Side-chain changes in a minibinder against a Clostridium tetratricopeptide repeat protein

The target was a tetratricopeptide repeat protein from Clostridium.

Target sequence: MAKLDLSAIYIEKKEYEKAQEILDKIPENYVDKKIQQALLFENRGEYDKSYGIYESKLWKSSHEILAALSFIINLLYKENKFNEAEEYVEFSKKVIELFDFGEYYKYQLDLSLAKEKYDKEKAIEIIIKLVSEASSMNNTMKSKLYSHMKFNLNSSISKDKYEKMVKEAIKKDKNLDFIKNDYRIKSLLI

Starting binder sequence: MRYALMMILMFFGGSGAARTLMRRLMANDDLSDDEIREMLQELIDDLEDDDISEIIKEEWDMFN

Here is the predicted structure of the unmutated complex.
């Protein structure tokens, strides 16, 4: 905390190099360091870098929210509270939409409910959509919410490769064994 | 690194291995970069598919 206060004093004095030297000595996982770094960039007129820090926090926080919701949903499944689980699935889909995660993750949640209910026809319907939307898993890279974050956009994975990943995940999911002999699934997983 | 792994684990969220790794990741905020790389390698080893392993590594590189 004392180092964060000192860096703020240097920022007020416009001694930005000294402020940066102080911030560099703070461990990377220290919560307040990111906010002070963003403030330093803002005061130096480096607005894109300051946006990038706040957008990174937004991206990270949204992942934590969805992960926590996923574990709550799984607890509800273990208690056989399927009506409540469905409510949390629908809430999680709104979070996915708000933070631009992509349609793949909405269908993944729908599939989780269909699996727990052993709803064969619904599960097959959802799997077809899941494969077709596989490439949307990277939708945050295209979102205005994170436009100042640095992603490696020169590395491009084809739609067919994403679909292959989804198909292999489905093949290896033992909770889907109840539908794997269906001709529609066998045809899709070729 | 933590959130790149989290994103990949969410993609494989139907897998028992992915859920186990996600639980370990959520339980400890202080994992080192090396520990996170080991967890990614555990997922890759569980998949037992060289083509899929390469795609996961390409995906990992996009976010790191």
């Amino acid at each position: 905390m004392a180092k964060l206060d000192l860096s703020a004093i240097y920022i007020e004095k416009k001694e930005y190099e000294k402020a940066q030297e102080i911030l560099d000595k703070i461990p990377e996982n220290y919560v307040d360091k990111k906010i002070q770094q963003a403030l330093l960039f803002e005061n130096r007129g480096e607005y894109d870098k300051s946006y990038g820090i706040y957008e990174s926090k937004l991206w990270k926080s949204s992942h934590e929210i969805l992960a926590a919701l996923s574990f709550i949903i799984n607890l509800l499944y273990k208690e056989n509270k399927f009506n409540e689980a469905e409510e949390y699935v629908e809430f999680s889909k709104k979070v996915i939409e708000l933070f631009d995660f992509g349609e793949y993750y909405k269908y993944q949640l729908d599939l989780s409910l269909a699996k727990e209910k052993y709803d064969k026809e619904k599960a097959i319907e959802i799997i077809i959509k899941l494969v077709s939307e596989a490439s949307s898993m990277n939708n945050t890279m295209k979102s205005k919410l994170y436009s100042h974050m640095k992603f490696n956009l020169n590395s491009s994975i084809s739609k067919d490769k994403y679909e292959k990943m989804v198909k292999e995940a489905i093949k290896k999911d033992k909770n889907l064994d109840f539908i794997k002999n269906d001709y529609r699934i066998k045809s899709l997983l070729i | 690194m933590r959130y790149a792994l989290m994103m990949i684990l969410m993609f494989f969220g139907g897998s028992g291995a992915a859920r186990t790794l996600m639980r370990r990741l959520m339980a400890n905020d202080d994992l080192s970069d090396d520990e996170i790389r080991e967890m990614l390698q555990e997922l890759i080893d569980d998949l037992e598919d060289d083509d899929i392993s390469e795609i996961i590594k390409e995906e990992w590189d996009m976010f790191n």

All structures and binding effects here were predicted by computation, and experiments might show otherwise.

1. The G13L/D49S variant was predicted to associate more readily than the starting design, and became the parent for the next step. Leucine gave binder loop position 13 a side chain to rest against target A67, while serine removed a negative charge near target E168. Either added packing or reduced repulsion could have accounted for the gain.

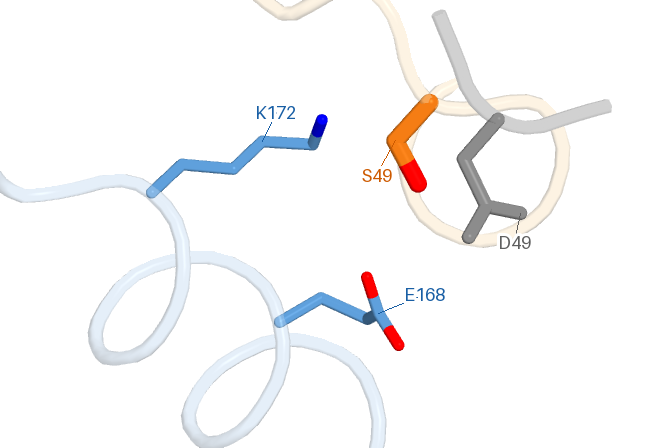
D49S beside target E168 and K172, with the old side chain gray, the new one orange and target residues blue. Dashes in these pictures mark polar contacts in a single prediction; the text counts only contacts that most of the models share.

2. In silico, M7F/M10L/E48D raised affinity greatly, and this variant became the parent. In the binder's first helix, F7 kept methionine's contacts with target W59 and M141 and added M137. L10 lost a backbone hydrogen bond to target Q108 but extended its packing from L66 and A67 to H63, F101 and Y105. Both probably fitted these largely nonpolar surfaces better than flexible methionine. D48 preserved a backbone hydrogen bond to target K172.

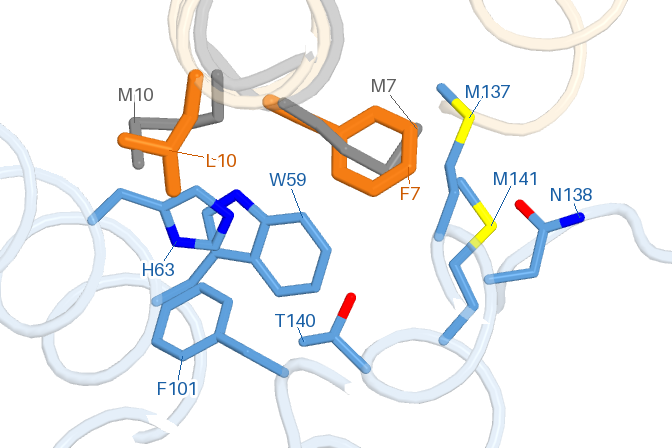
M10L and M7F among target W59, H63, F101, M137 and M141.

3. Calculations indicated that F11A/M62V disfavored complex formation, so the parent was kept. Alanine retained the backbone hydrogen bonds to target Y104 and Q108 but lost the ring's packing against Y104, M137, M165 and V166. In the binder's fourth helix, V62 still met target M141 but exchanged packing on N152 for F151.

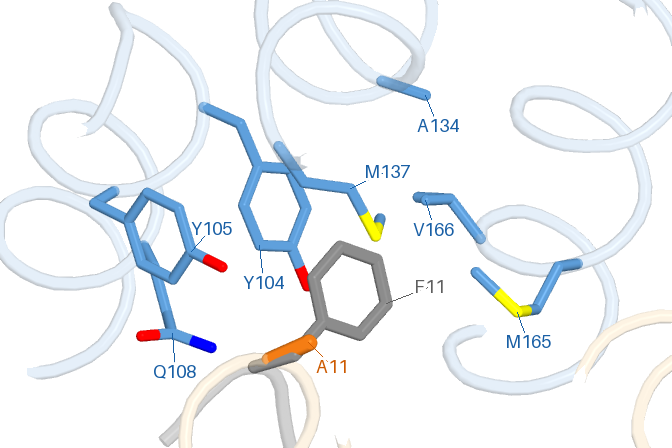
F11A near target Y104, Q108, M137, M165 and V166.

4. The F7K/E59M variant was expected to bind less readily than the parent and was dropped. K7 formed hydrogen bonds to target H63 and T140, but placing a charge beside W59 and M137 may have been costly. In the fourth helix, methionine lost glutamate's hydrogen bonds to target N138 and Y162.

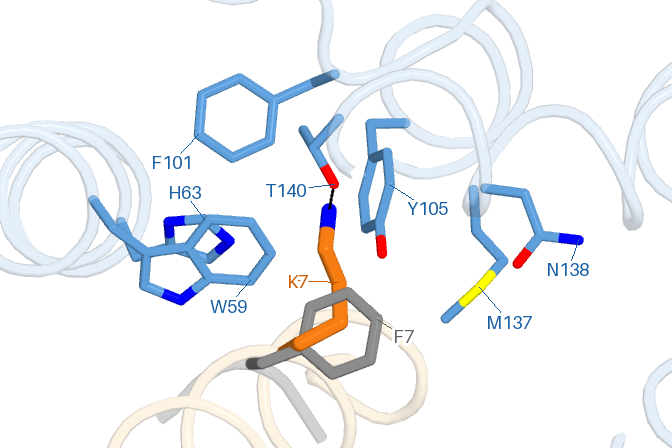
F7K with target W59, H63, M137 and T140.

5. R19M/D30M/F63M lowered modelled affinity and was set aside. M19, in the second helix, added target N74 to its contact with F71, and loop residue M30 reached target Y30. Near the binder's C terminus, M63 met target W59, M141 and F151, as phenylalanine had. The contacts alone did not explain the decline.

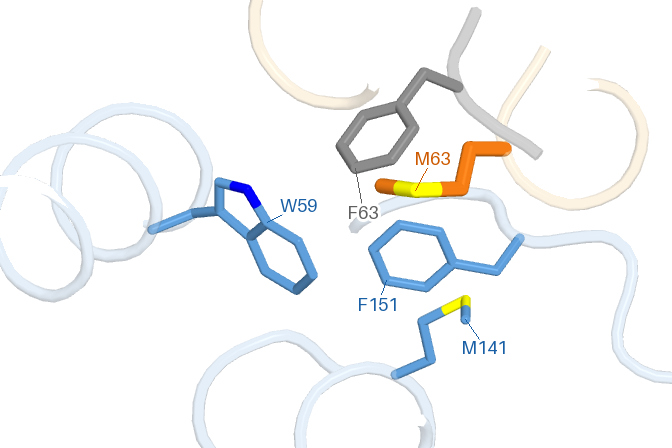
F63M against target W59, M141 and F151.

6. By calculation, Y3I/L47W strongly disfavored the complex, and the parent stayed. In the first helix, isoleucine lost tyrosine's hydrogen bond to target K34 and its contacts with S56 and K60, lying against W59 and M149. W47, in the third helix, covered target E168, A169 and K172, but neighboring binder D48 lost its backbone hydrogen bond to K172.

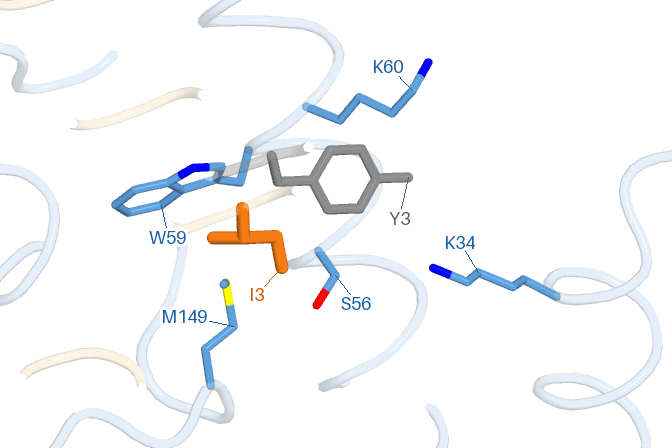
Y3I near target K34, S56, W59, K60 and M149.

7. The R23V/F63L variant was predicted to associate far less readily than the parent and was discarded. V23, in the second helix, still touched target F71. L63 kept target M141 and F151 but no longer reached W59. Together with step 5, this suggested a preference for an aromatic ring at binder position 63.

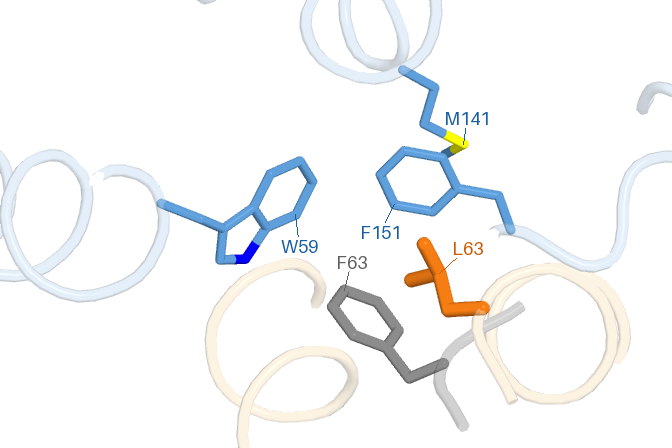
F63L beside target W59, M141 and F151.

8. In silico, D30T/E59Y/M62Y sharply lowered affinity and was not retained. T30 touched target N29, Y59 preserved the hydrogen bonds to target N138 and Y162, and Y62 extended to target L153 and S155. The larger rings may have unsettled the fourth helix, since binder I52, E54 and I55 lost contacts with target A169, K161 and I157, respectively.

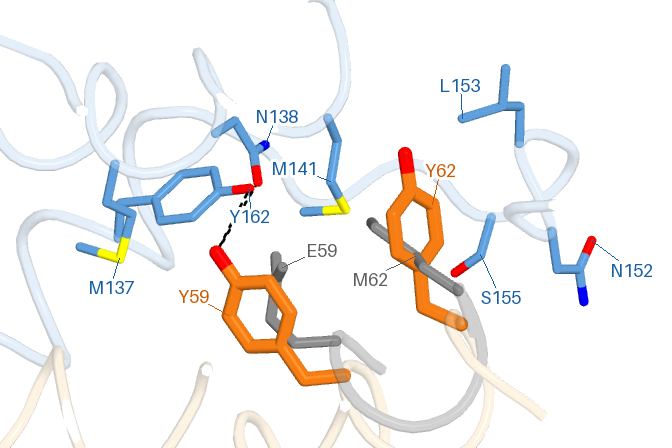
M62Y and E59Y among target N138, M141, N152, L153 and Y162.

9. Calculations indicated that D29E/L31I was about neutral toward complex formation, and the parent was kept. Like aspartate, loop residue E29 formed a salt bridge with target K60 while lying near the like charge of E64. Neither side chain at binder position 31 made lasting contact with the target.

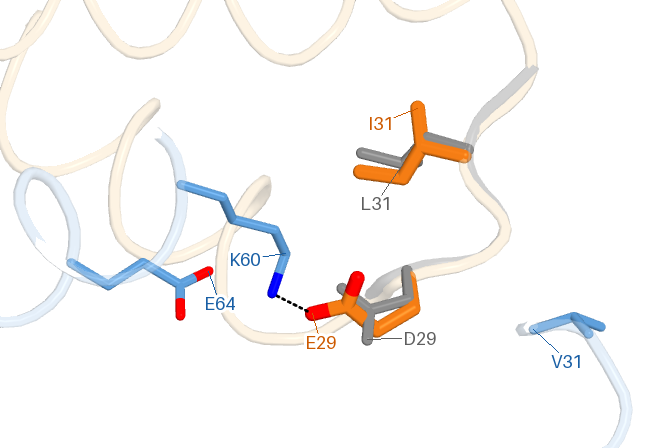
D29E and L31I with target V31, K60 and E64.

10. The R2E/F12L/E58Y variant was expected to bind much less readily than the parent and was dropped. L12 added target V166 and A169 to its contact with M165. However, Y58 lost glutamate's packing against target I157, E2 lacked arginine's glancing contact with target K60, and binder Y3 came away from target W59. Those losses apparently outweighed the new packing.

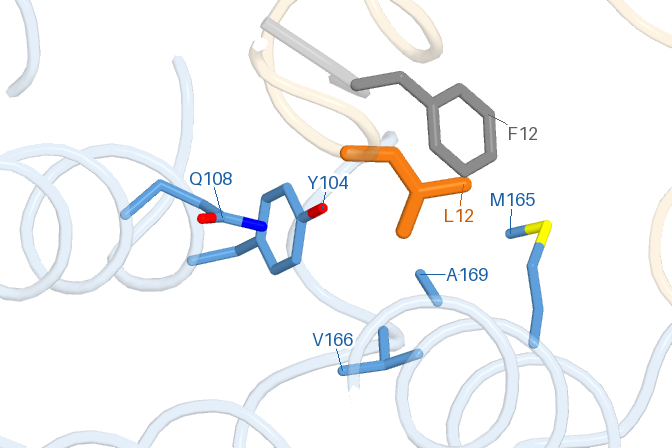
F12L near target M165, V166 and A169.

11. F11Y/D29H greatly reduced modelled affinity and was set aside. Y11 kept phenylalanine's contacts, though its hydroxyl may have been poorly suited to the nonpolar surroundings of target M137, M165 and V166. H29 gave up the salt bridge with target K60 and rested on Y30 instead.

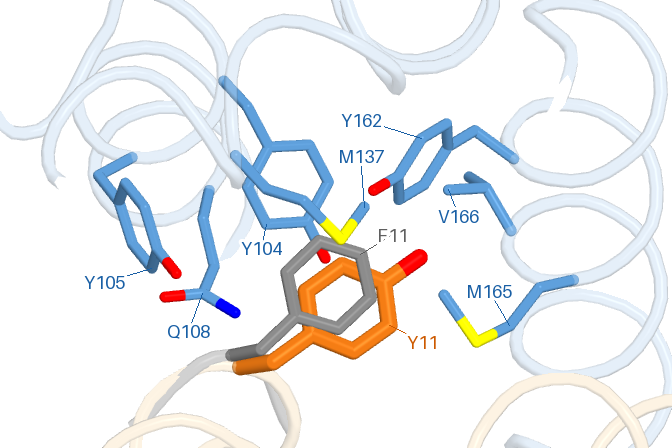
F11Y among target Y104, M137, Y162, M165 and V166.

12. By calculation, Y3S/M62S disfavored the complex, so the parent remained. S3 only grazed target W59, whereas tyrosine had also engaged K34, S56 and K60. S62 kept its contact with target M141 and its main-chain hydrogen bond to N152, but no longer packed against the latter. The small polar side chains probably covered too little surface.

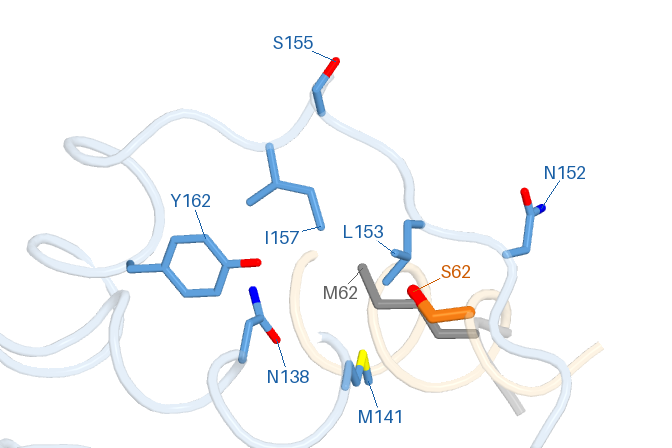
M62S beside target M141, N152 and I157.

13. The Y3E/F11A variant was predicted to associate about as readily as the parent, which stayed in place. E3 hydrogen-bonded to target S56, kept the backbone bond to W59 and lay against W59 and M149. A11 retained its backbone bonds and touched target Y105. Neither aromatic ring was therefore indispensable, although the contacts did not fully explain this tolerance.

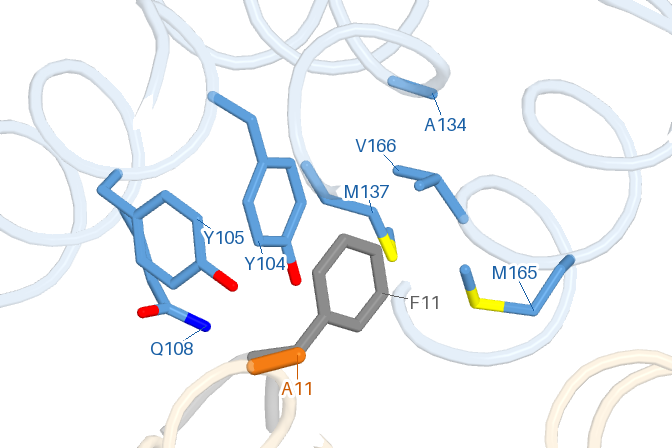
F11A with target Y104, Y105, Q108 and M165.

14. In silico, R23L/M62L lowered affinity substantially and was discarded. L23 maintained contact with target F71. L62 moved onto target I157, losing both the packing against M141 and N152 and the main-chain hydrogen bond to N152. This may have loosened the end of the fourth helix.

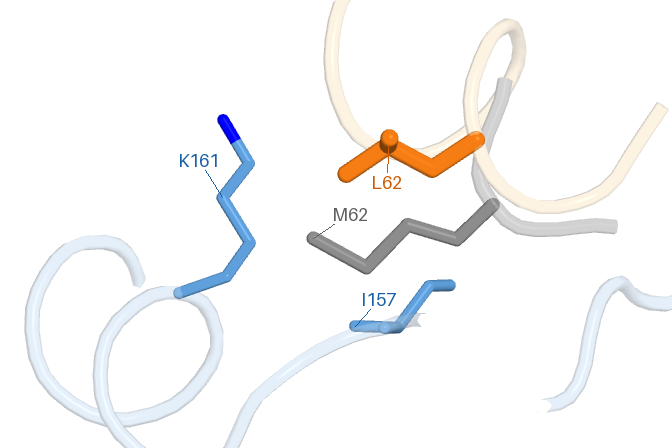
M62L near target I157 and K161, with the old binder laid onto the new pose.

15. Calculations indicated that R2I/E59W/F63A strongly disfavored complex formation, and it was not retained. The new tryptophan gained nonpolar contacts and kept a hydrogen bond to target Y162, but lost the one to N138. A63 vacated the patch formed by target W59, M141 and F151, a plausible cost. I2 made no persistent contact.

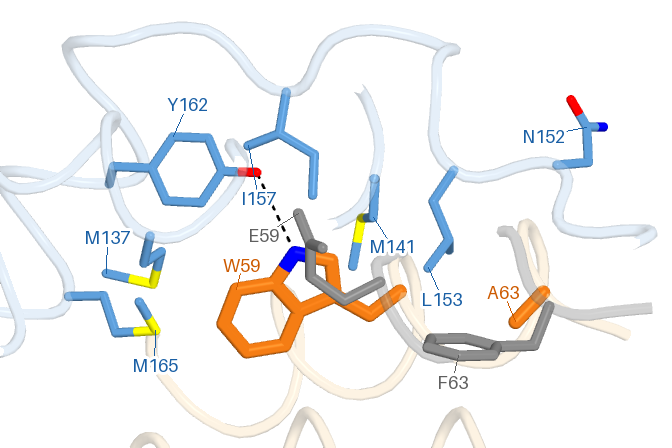
E59W and F63A among target M137, M141, N152, I157, Y162 and M165.

16. The L47F/D51A variant was expected to bind more readily than the parent and replaced it. In the fourth helix, A51 still touched target K164, giving up a salt bridge to it but also removing a like charge near E168. F47 made a backbone hydrogen bond to target K172, which leucine had only brushed. As in step 1, reduced repulsion may have contributed.

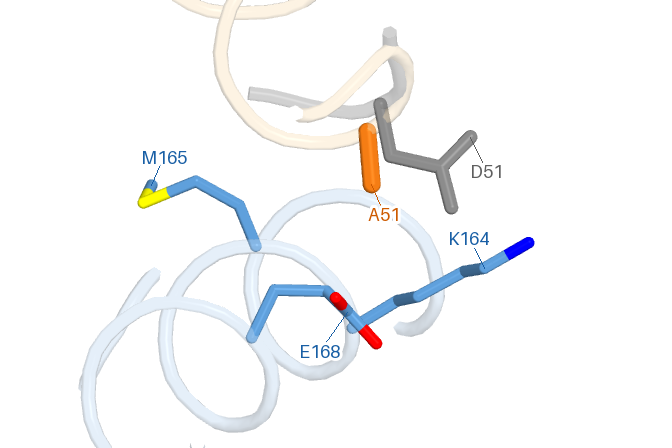
D51A beside target K164, M165 and E168.

17. Y3E/F11A/M62I lowered modelled affinity relative to the new parent and was dropped. E3 made the same contacts as in step 13, and A11 kept only its backbone bonds. I62 retained the main-chain bond to target N152 but shifted its packing from N152 to F151 and I157. Since Y3E/F11A had been tolerated in the earlier parent, M62I was the likelier cause.

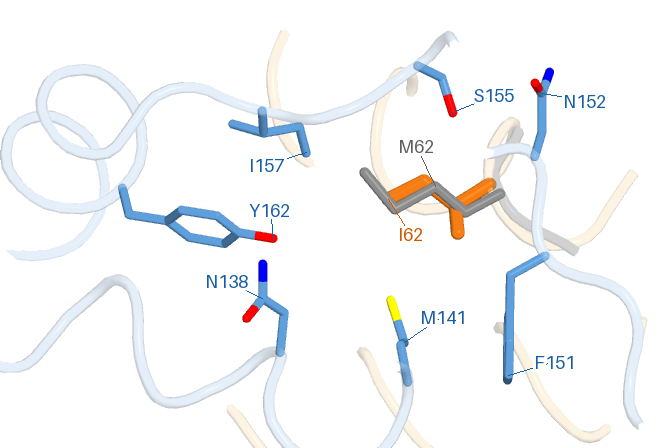
M62I among target M141, F151, N152 and I157.

18. By calculation, Y3E/M62I disfavored the complex, and the parent was kept. E3 stayed against target W59 without tyrosine's bond to K34. I62 lost target M141 and the main-chain bond to N152, which it now only skimmed. Keeping binder F11 thus did not rescue the other changes of step 17.

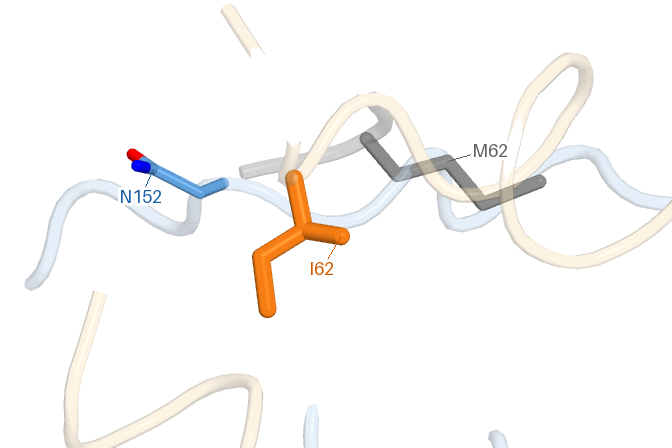
M62I near target N152, with the old binder laid onto the new pose.

The best design came from step 16 and carried M7F/M10L/G13L/L47F/E48D/D49S/D51A. It was predicted to bind far better than the starting design, with a confidently modelled interface.

Final binder sequence: MRYALMFILLFFLGSGAARTLMRRLMANDDLSDDEIREMLQELIDDFDSDAISEIIKEEWDMFN

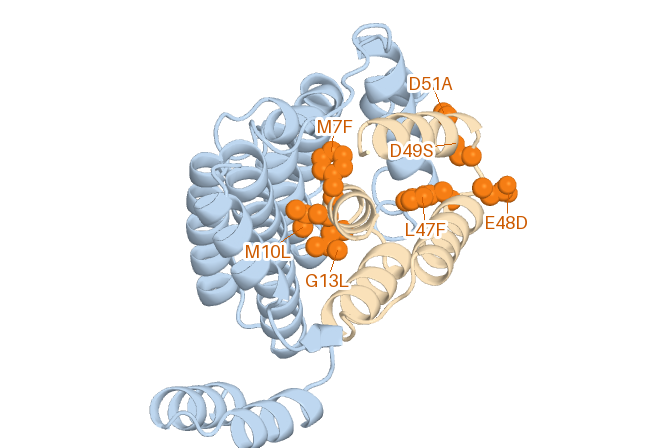
The whole final complex, with the target pale blue, the binder pale orange and side chains that differ from the start as orange spheres.

Because changes came in groups, the preferences at single positions remained inferences. The predictions favored a hydrophobic first helix and adjoining loop, with F7 against target W59, M137 and M141, L10 against target L66, F101 and Y105, and L13 on target A67. Binder Y3 and F11 made broad contacts, although Y3E/F11A was tolerated as a pair. An acid at binder position 29 suited target K60.

Toward the C terminus, the predictions favored E59 for hydrogen bonds to target N138 and Y162, unbranched M62 against target M141 and N152, and aromatic F63 against target W59, M141 and F151. Every variant that altered any of these binder residues fared worse. Uncharged residues were preferred at binder positions 49 and 51, near target E168. The calculations argued against lysine at binder position 7, tyrosine at 11, and bulkier rings in the fourth helix, even where they added contacts.